# Reshaping a nanobody against a Calditrichota protein

The target was a Rho termination factor-like N-terminal domain-containing protein from Calditrichota. The site combined a short strand near its N-terminus with neighbouring helices and loops, and the binder was a 119-residue nanobody.

Target sequence: MAEYTFAELKKKNVSQLRAIAKEVGIDGSSQMNKEHVLEKICQTLHIDMHVHHEVVGVDKAAIKKQIRELKKERDQYLQDKKPEELRRVRRRIKKLKNKLRSATV

Starting nanobody: QVQLVESGGGLVQAGGSLRLSCAASGYTSSILVMGWYRQAPGKERELVAGILLRSGTLYYADSVKGRFTISRDNAKNTVYLQMNSLKPEDTAVYYCAAILSGQGGKLYWGQGTQVTVSS

Co-folded model of the target and the binder:
């Protein structure tokens, strides 16, 4: 028998999560990204995700806005052939995306 | 409507064991998930262990993995929670719950059984 915890559930890919969602009776999971389907499973089963959701008190919209602005800079550094600046901004985007994933529902 | 009846709660010393039972009746062919939840004083109700009845897939909260075992009796619509190495922080009301097909993920709850672990 397969066994899992929330930590293991969080590590699963979207296809695995969609299979779990279907089995617990969640409709429309094929249209959901990984973060959305994980959230629906946890809501349905009342699994607490709150530790990462509120740890930093960060506004997710603000993080998404920062990522959009940095992607504009990334594209400009690509066009201007500035490899050091490009590497720096890519690192910054990756850090913000990781922060968004840890805080997201 | 489905009915869920818990039993087996009580007072036990830390390090001890208890076995909870939950018998389901009514609409049992529609059950997708059965699970055990607990609610400690001042805290929200949390999933402790669950079983997806179609695949037999098991879930455990991190705090109980390795100490608690969920199982079911195939001949009866009954699930069990074997609780070993109990700690005072396991003190809570334990609820059996089920999800039925076609109900939008709604949880149906038993009445709850008190588990108290003294130090």
């Amino acid at each position: 028998m397969a066994e899992y915890t929330f930590a293991e559930l969080k590590k699963k890919n979207v296809s695995q999560l969609r299979a779990i969602a279907k089995e617990v009776g969640i409709d429309g999971s094929s249209q959901m990204n990984k973060e959305h389907v994980l959230e629906k499973i946890c809501q349905t089963l009342h699994i607490d995700m709150h530790v990462h959701h509120e740890v930093v008190g960060v506004d997710k919209a603000a993080i998404k806005k920062q990522i959009r602005e940095l992607k504009k800079e990334r594209d400009q550094y690509l066009q201007d052939k500035k490899p050091e600046e490009l590497r720096r901004v890519r690192r910054r985007i990756k850090k913000l995306k990781n922060k968004l994933r840890s805080a997201t529902v | 409507q489905v009915q869920l009846v818990e039993s087996g709660g009580g007072l036990v010393q830390a390090g001890g064991s208890l076995r909870l039972s939950c018998a389901a009746s009514g609409y049992t062919s529609s059950i997708l998930v059965m699970g055990w939840y607990r609610q400690a004083p001042g805290k929200e109700r949390e999933l402790v262990a669950g079983i997806l009845l179609r695949s037999g897939t098991l879930y455990y909260a991190d705090s109980v993995k390795g100490r608690f075992t969920i199982s079911r009796d195939n001949a009866k619509n009954t699930v069990y929670l074997q609780m070993n190495s109990l700690k005072p922080e396991d003190t809570a009301v334990y609820y059996c719950a089920a999800i039925l097909s076609g109900q939008g993920g709604k949880l149906y709850w038993g009445q709850g059984t008190q588990v108290t672990v003294s130090s």

All structures and binding effects described here were predicted computationally, not measured in a laboratory. Residues are numbered sequentially along each chain, not by an antibody scheme.

At the start, the nanobody's second binding loop, CDR2, and the adjoining framework paired backbone to backbone with target Ala2 and Tyr4. CDR2 also met target Glu23 and Val24, while framework and CDR3 residues covered target Leu45, His46 and Ile47. Each round made substitutions in the template, meaning the best nanobody so far.

## Round 1: Positions 52, 58 and 104

Changing leucine 52 to asparagine, leucine 58 to threonine and glycine 104 to leucine brought a large predicted loss of binding. Leu52 had rested against target Glu23 and Val24, and Leu58 against target Met1 and Glu3, while Gly104 had no stable partner. The variant could not be placed reliably, so lost hydrophobic contact is only a possible cause.

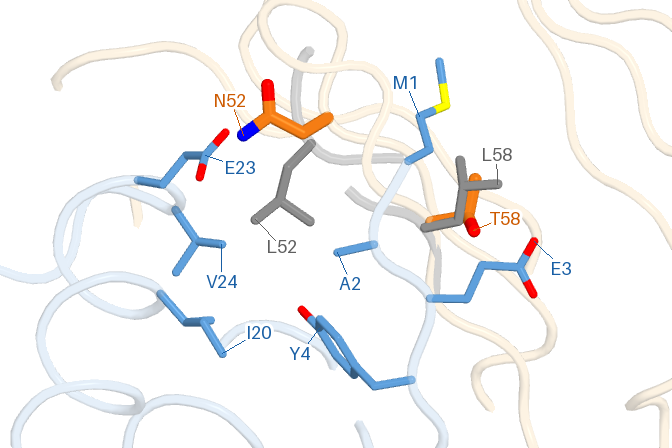
Leucine 52 to asparagine and leucine 58 to threonine, overlaid on the template's pose near target Glu3 and Glu23, with old side chains gray, new ones orange and target residues blue. Here and below, any dashes link polar atoms that lie close in one sampled model; the discussion ignores those that don't recur across predictions.

## Round 2: Positions 52 and 58

With leucine 52 changed to phenylalanine and leucine 58 to isoleucine, the nanobody was predicted to grip about as tightly as the template. Phe52 reached beyond target Glu23 and Val24 to Ile20 and Leu45, and Ile58 preserved the strand pairing. The wider contact brought no clear benefit, and the template stayed.

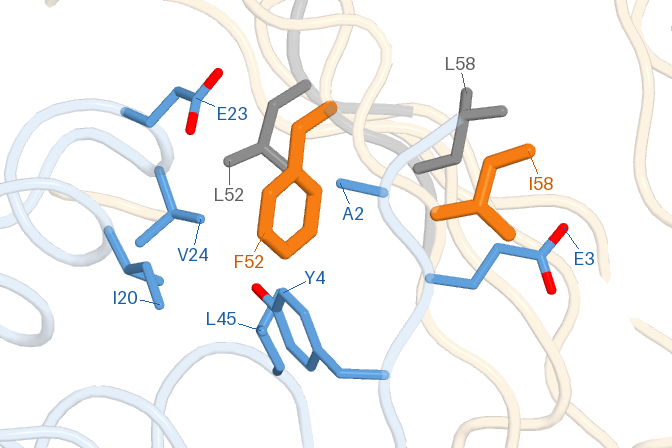
Leucine 52 to phenylalanine and leucine 58 to isoleucine, with target Glu3, Ile20, Val24 and Leu45.

## Round 3: Positions 52 and 54

The variant pairing leucine 52 to phenylalanine with arginine 54 to phenylalanine was a worse predicted binder than the template. Both original residues had touched target Glu23, and the new arrangement was uncertain. Removing a positive side chain beside that glutamate may have contributed, although charge alone need not explain it.

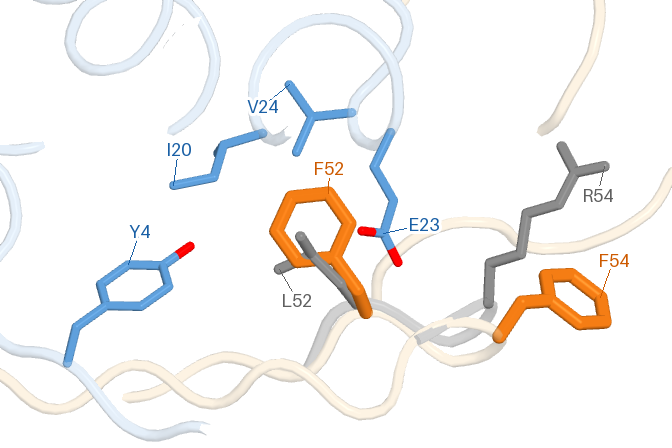
Leucine 52 and arginine 54 each changed to phenylalanine, overlaid on the template's pose near target Glu23 and Val24.

## Round 4: Positions 54 and 55

A variant with arginine 54 to phenylalanine and serine 55 to threonine was expected to bind far less tightly. Ser55 had hydrogen-bonded to target Glu23 through both backbone and side chain. An aromatic ring next to a branched threonine might have disturbed that geometry, but no dependable pose emerged to show it.

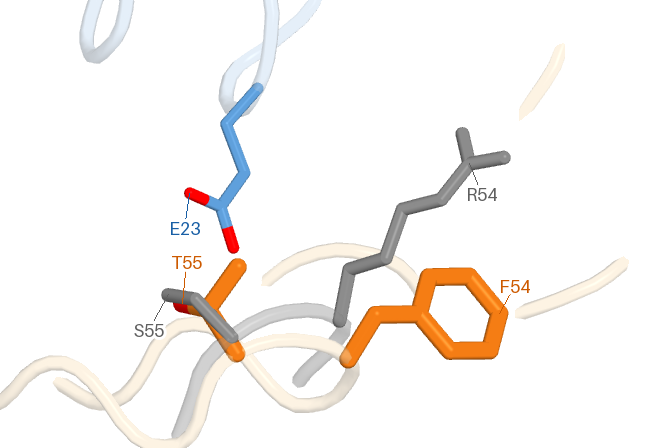
Arginine 54 to phenylalanine and serine 55 to threonine, overlaid on the template's pose beside target Glu23.

## Round 5: Positions 33 and 52

Next came valine 33 to alanine and leucine 52 to phenylalanine, which sharply worsened predicted binding. Both original side chains had leaned on target Val24, and the variant's position was unresolved. Since Phe52 was tolerated in round 2, suspicion fell on the smaller hydrophobic surface of Ala33, or on the combination.

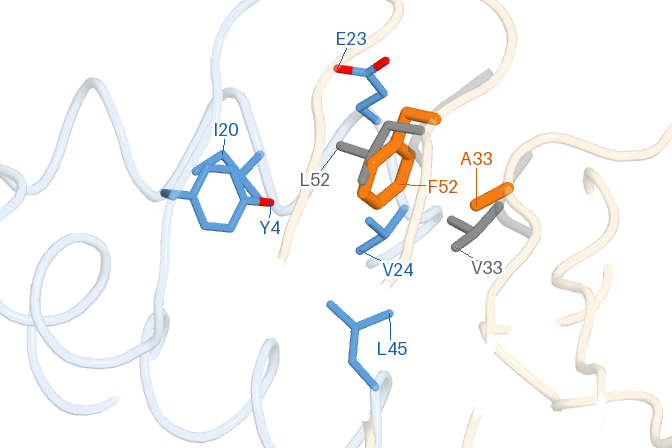
Valine 33 to alanine and leucine 52 to phenylalanine, overlaid on the template's pose near target Val24 and Leu45.

## Round 6: Positions 52, 57 and 58

The computed outcome of leucine 52 to arginine, threonine 57 to glutamate and leucine 58 to glycine was a large loss of binding. Leu52 had touched target Val24, and Thr57 target Ala2 and Tyr4. Charges may have suited these largely nonpolar neighbours poorly, though there was no trustworthy complex to inspect.

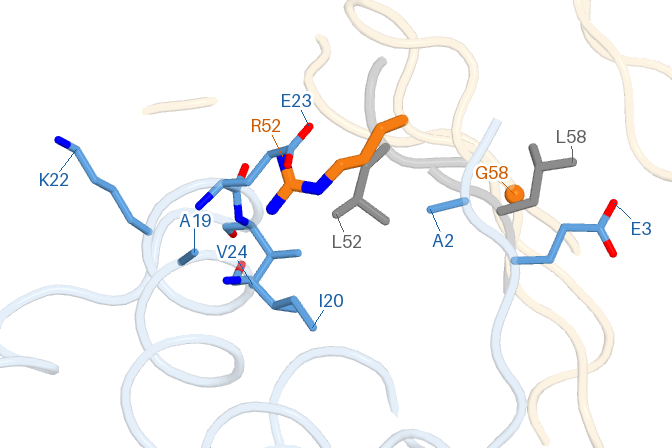
Leucine 52 to arginine and leucine 58 to glycine, overlaid on the template's pose near target Glu3, Glu23 and Val24.

## Round 7: Positions 32, 106 and 107

Once leucine 32 became asparagine, lysine 106 glutamate and leucine 107 phenylalanine, the modelled grip was looser. Only Leu107 had made a firm contact, with target His46. A rigid ring may have fitted less well there, but the pose was uncertain. The starting design remained the template.

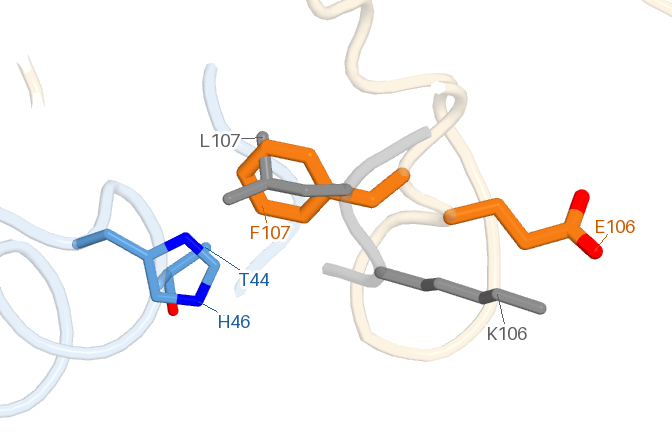
Lysine 106 to glutamate and leucine 107 to phenylalanine, with target Thr44 and His46.

## Round 8: Positions 54 and 105

The variant carrying arginine 54 to glycine and glycine 105 to threonine was a better predicted binder and became the template. Gly54 offered target Glu23 a backbone hydrogen bond in place of arginine's packing, so the positive charge appeared dispensable. Where Gly105 had grazed target Thr44, threonine settled against both Thr44 and Ile26, a patch suited to its small, partly nonpolar side chain. Nanobody Trp109 also gained contact with target His46. Either substitution could have driven the gain.

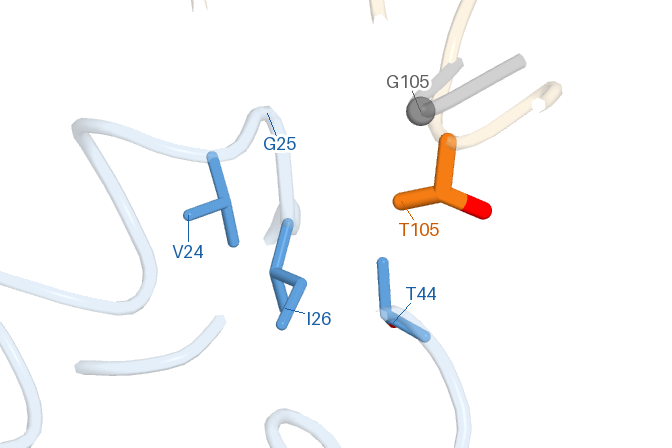
Glycine 105 to threonine, with target Ile26 and Thr44.

## Round 9: Positions 32 and 59

With leucine 32 to asparagine and tyrosine 59 to methionine, the nanobody was expected to bind far more tightly, and both were carried forward. Leu32 had only skimmed the target, whereas the Asn32 amide hydrogen-bonded to the backbone of target Val24. Met59 kept tyrosine's contact with target Tyr4 but exchanged Thr5 and Ile47 for Leu45.

Target Phe6 now touched nanobody Leu47 and Ala61 and paired its backbone with nanobody Tyr60, although Leu52 lost target Val24. Flexible methionine may have let the strands pair further, but neither substitution was tested alone. Asn32 had also appeared in round 7's loss, so its company evidently mattered.

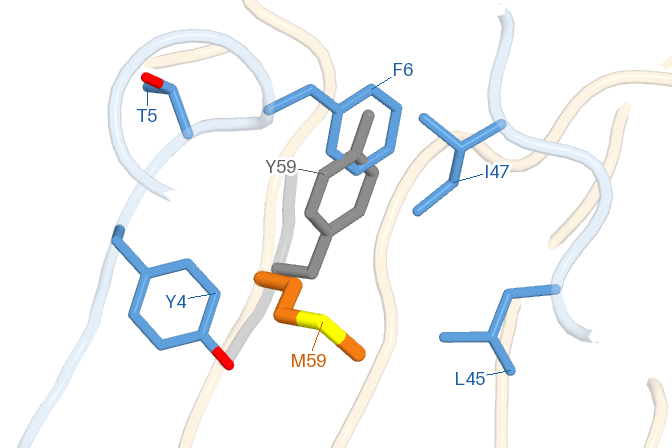
Tyrosine 59 to methionine, with target Tyr4, Phe6 and Leu45.

## Round 10: Positions 52, 53 and 58

This round tried leucine 52 to valine, leucine 53 to glutamate and leucine 58 to isoleucine, which worsened computed binding. Val52 and Ile58 kept the existing contacts, but target Glu23 lost its light touch with position 53 and its hydrogen bond to nanobody Gly54. Repulsion between the glutamates may have shifted the loop.

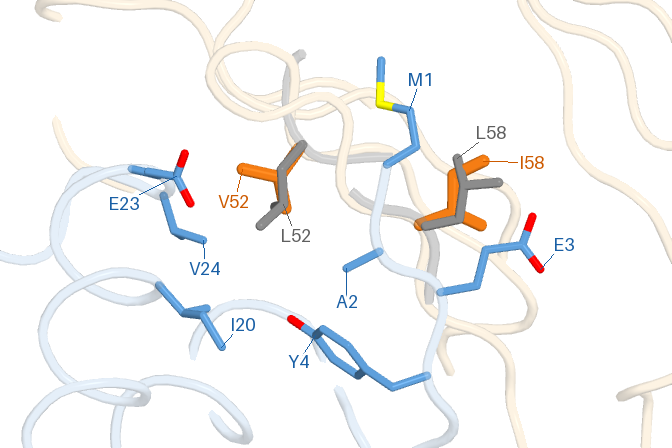
Leucine 52 to valine and leucine 58 to isoleucine, with target Glu3, Tyr4 and Glu23.

## Round 11: Positions 52, 54 and 56

The result of leucine 52 to glycine, glycine 54 to alanine and glycine 56 to alanine was a predicted loss of binding. Gly52 and Ala54 only brushed target Glu23, which lost its backbone hydrogen bonds from nanobody positions 54 and 55. New contacts, including Ala56 against target Met1, apparently did not compensate.

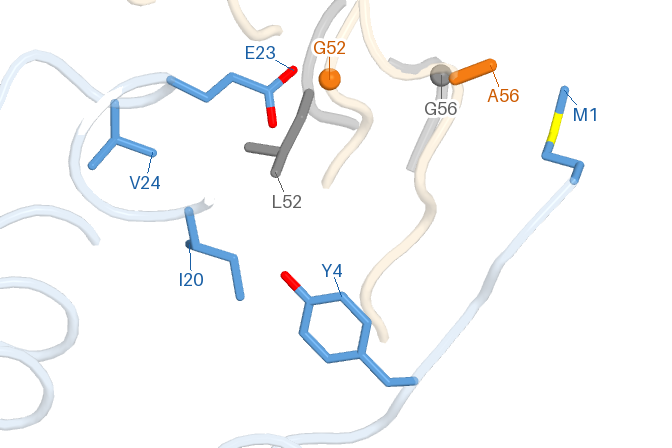
Leucine 52 to glycine and glycine 56 to alanine, with target Met1 and Glu23.

## Round 12: Positions 30 and 103

After serine 30 was changed to glycine and glutamine 103 to serine, the modelled grip was about the same. Neither position engaged the target consistently before or after, and the template was unchanged.

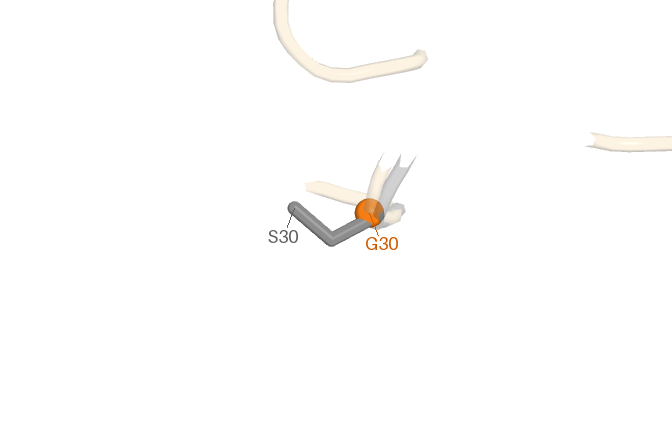
Serine 30 to glycine, with the template overlaid on the new pose and no target residue close enough to draw.

## Round 13: Positions 30, 33 and 58

The variant combining serine 30 to glycine, valine 33 to phenylalanine and leucine 58 to glycine was a better predicted binder and became the template. Val33 had touched target Val24, while the larger Phe33 reached Leu45, a good hydrophobic partner. Gly58 gave up contact with target Glu3 but retained the backbone bonds to Ala2 and Tyr4, which need no side chain. Nanobody Asn32 also nestled against target Val24, and Met59 against target Phe6.

Gly30 still had no steady partner and had been part of a neutral pair in round 12, so the gain probably came from position 33, 58 or both.

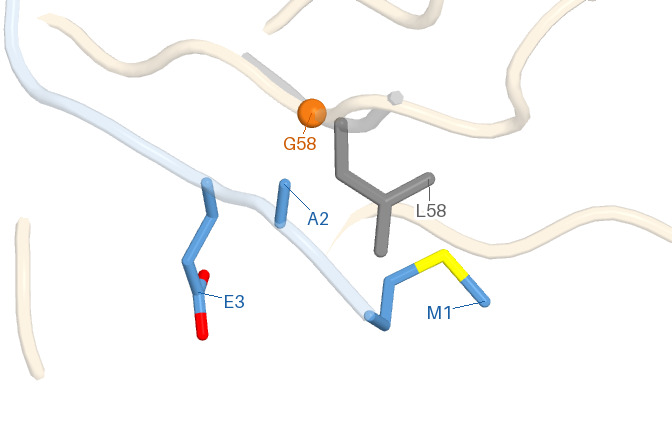
Leucine 58 to glycine, with target Met1, Ala2 and Glu3.

## Round 14: Positions 52 and 107

A variant with leucine 52 to histidine and leucine 107 to phenylalanine was expected to bind far less tightly. The leucines had lain against target Glu23 and His46, respectively. With no reliable pose, the cause stayed open, though Phe107 had also featured in round 7's loss.

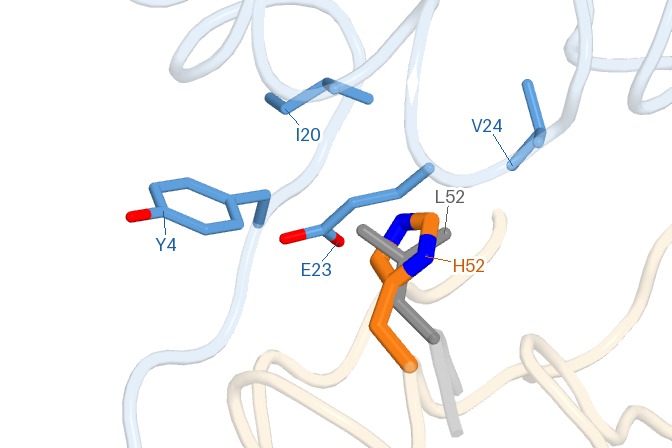
Leucine 52 to histidine, with target Ile20, Glu23 and Val24.

## Round 15: Positions 57 and 58

Then came threonine 57 to asparagine and glycine 58 to alanine, which left predicted binding about level. Asn57 lost threonine's contact with target Tyr4 but hydrogen-bonded to the backbone of Ala2, and Ala58 maintained the strand pairing. It looked like an even trade, and neither was kept.

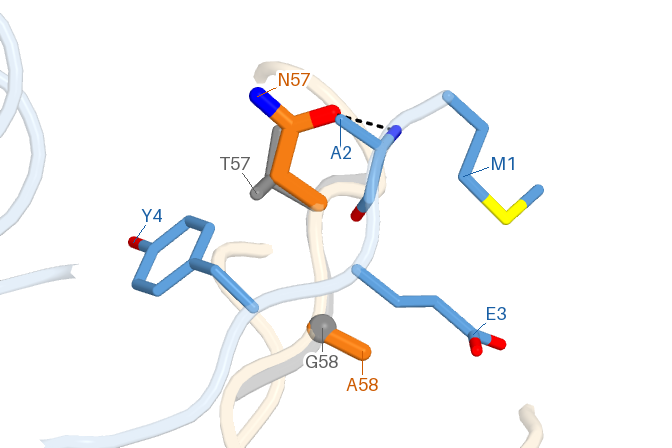
Threonine 57 to asparagine and glycine 58 to alanine, with target Ala2 and Tyr4.

## Round 16: Positions 52, 54 and 105

The outcome of leucine 52 to proline, glycine 54 to alanine and threonine 105 to lysine was a computed loss of binding. Pro52 still met target Glu23, but Lys105 lost target Ile26 and sat near target Lys40, where like charges could repel. Nanobody Asn32 also let go of target Val24, and Gly58 of target Ala2, so several causes were possible.

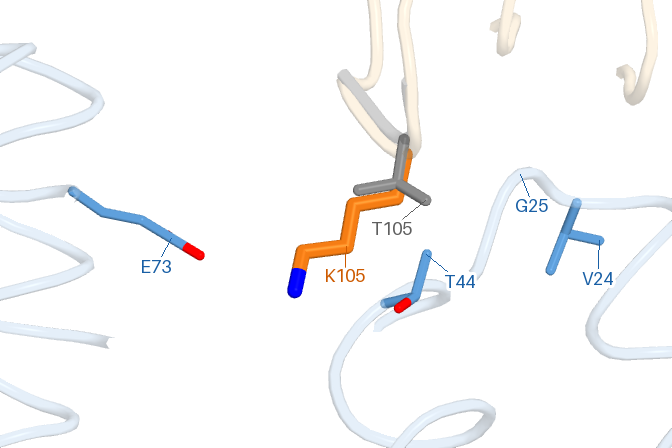
Threonine 105 to lysine, with the template overlaid on the new pose near target Val24, Gly25 and Thr44.

## Round 17: Positions 55 and 57

Once serine 55 became alanine and threonine 57 serine, the predicted grip roughly matched the template's. Ala55 lost the side-chain hydrogen bond to target Glu23 but kept the backbone one, and Ser57 retained target Ala2 but not Tyr4. New contacts, such as nanobody Tyr60 bonding to target Glu3, may have balanced these losses. The template stayed.

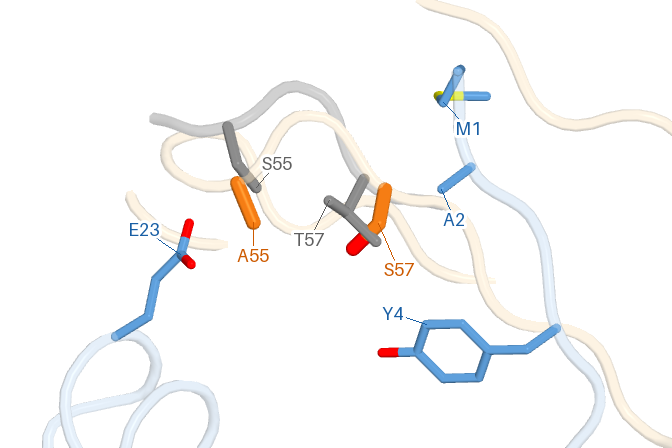
Serine 55 to alanine and threonine 57 to serine, with target Ala2, Tyr4 and Glu23.

## Round 18: Positions 57 and 105

The variant with threonine 57 to leucine and threonine 105 to arginine was a far worse predicted binder. Both side chains reached further, Leu57 to target Ile20 and Arg105 to target Gly25. However, Arg105 put a positive charge near target Lys40, as lysine had, again suggesting repulsion. Nanobody Asn32 also shifted from target Val24 to Glu23, and Met59 lost target Tyr4.

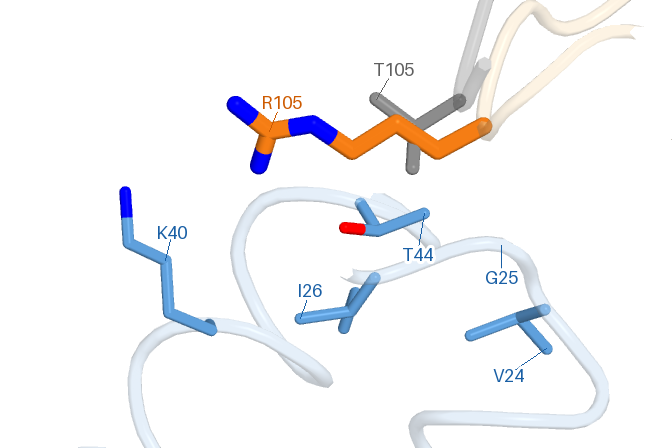
Threonine 105 to arginine, with target Ile26, Lys40 and Thr44.

## Round 19: Positions 58 and 59

With glycine 58 to tyrosine and methionine 59 to phenylalanine, the nanobody was expected to bind far less tightly. Tyr58 kept the strand pairing and added target Met1 and Glu3, but Phe59 lacked methionine's contact with target Phe6. Nanobody Asn32 lost target Val24 as well. Neither tyrosine nor phenylalanine at 59 featured in a design that rivalled the template, hinting that a rigid ring fitted poorly, though Tyr58 may have shared the blame.

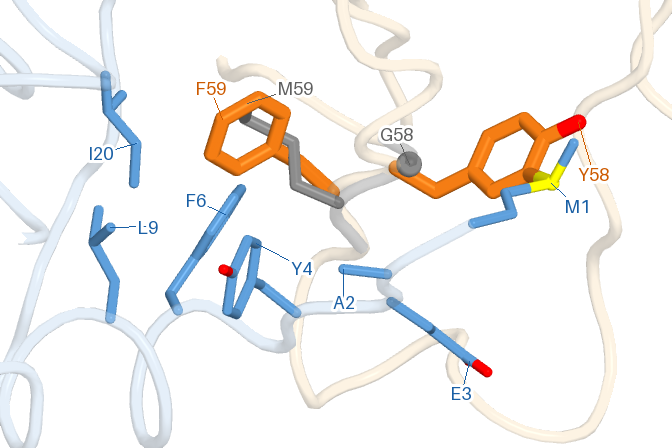
Glycine 58 to tyrosine and methionine 59 to phenylalanine, with target Met1, Glu3, Tyr4 and Phe6.

## The resulting design

The best design was the template from round 13, predicted to bind far better than the start. It carried Gly30, Asn32, Phe33, Gly54, Gly58, Met59 and Thr105.

Final nanobody: QVQLVESGGGLVQAGGSLRLSCAASGYTSGINFMGWYRQAPGKERELVAGILLGSGTGMYADSVKGRFTISRDNAKNTVYLQMNSLKPEDTAVYYCAAILSGQGTKLYWGQGTQVTVSS

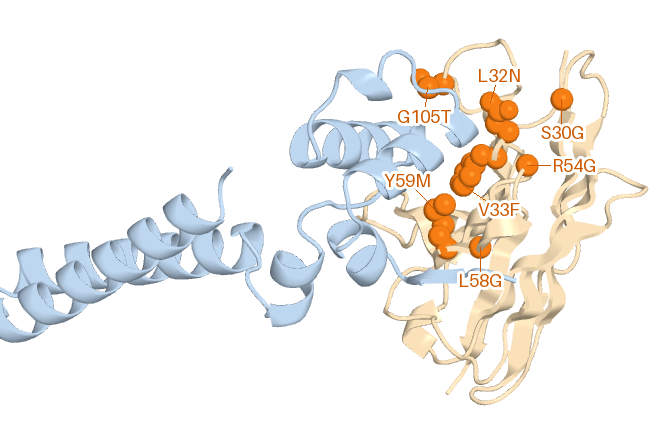
The whole final complex, with the target pale blue, the nanobody pale orange and side chains that differ from the start as orange spheres.

## What this target wants from a binder

The predictions favored backbone pairing of nanobody positions 58 and 60 with target Ala2, Tyr4 and Phe6, and glycine or alanine was enough at 58. Alongside it, they favored hydrophobic cover for target Tyr4, Phe6 and Leu45, supplied by flexible Met59, aromatic Phe33 and framework Tyr37 and Leu47.

Around target Glu23 and Val24, the preferred nanobody had a hydrogen-bonding asparagine at 32, leucine at 52, glycine at 54 and a small residue at 55 whose backbone could reach the glutamate. In CDR3, it had neutral Thr105 against target Ile26 and Thr44, and Leu107 against target His46.

The predictions argued against positive charge at 105, aromatic rings at 54, 59 or 107, glutamate at 53 or 57, and alanine at 33. No variant that replaced Leu52 improved on its template. Because substitutions always came in groups, these preferences are inferences from combinations, and each would need testing alone.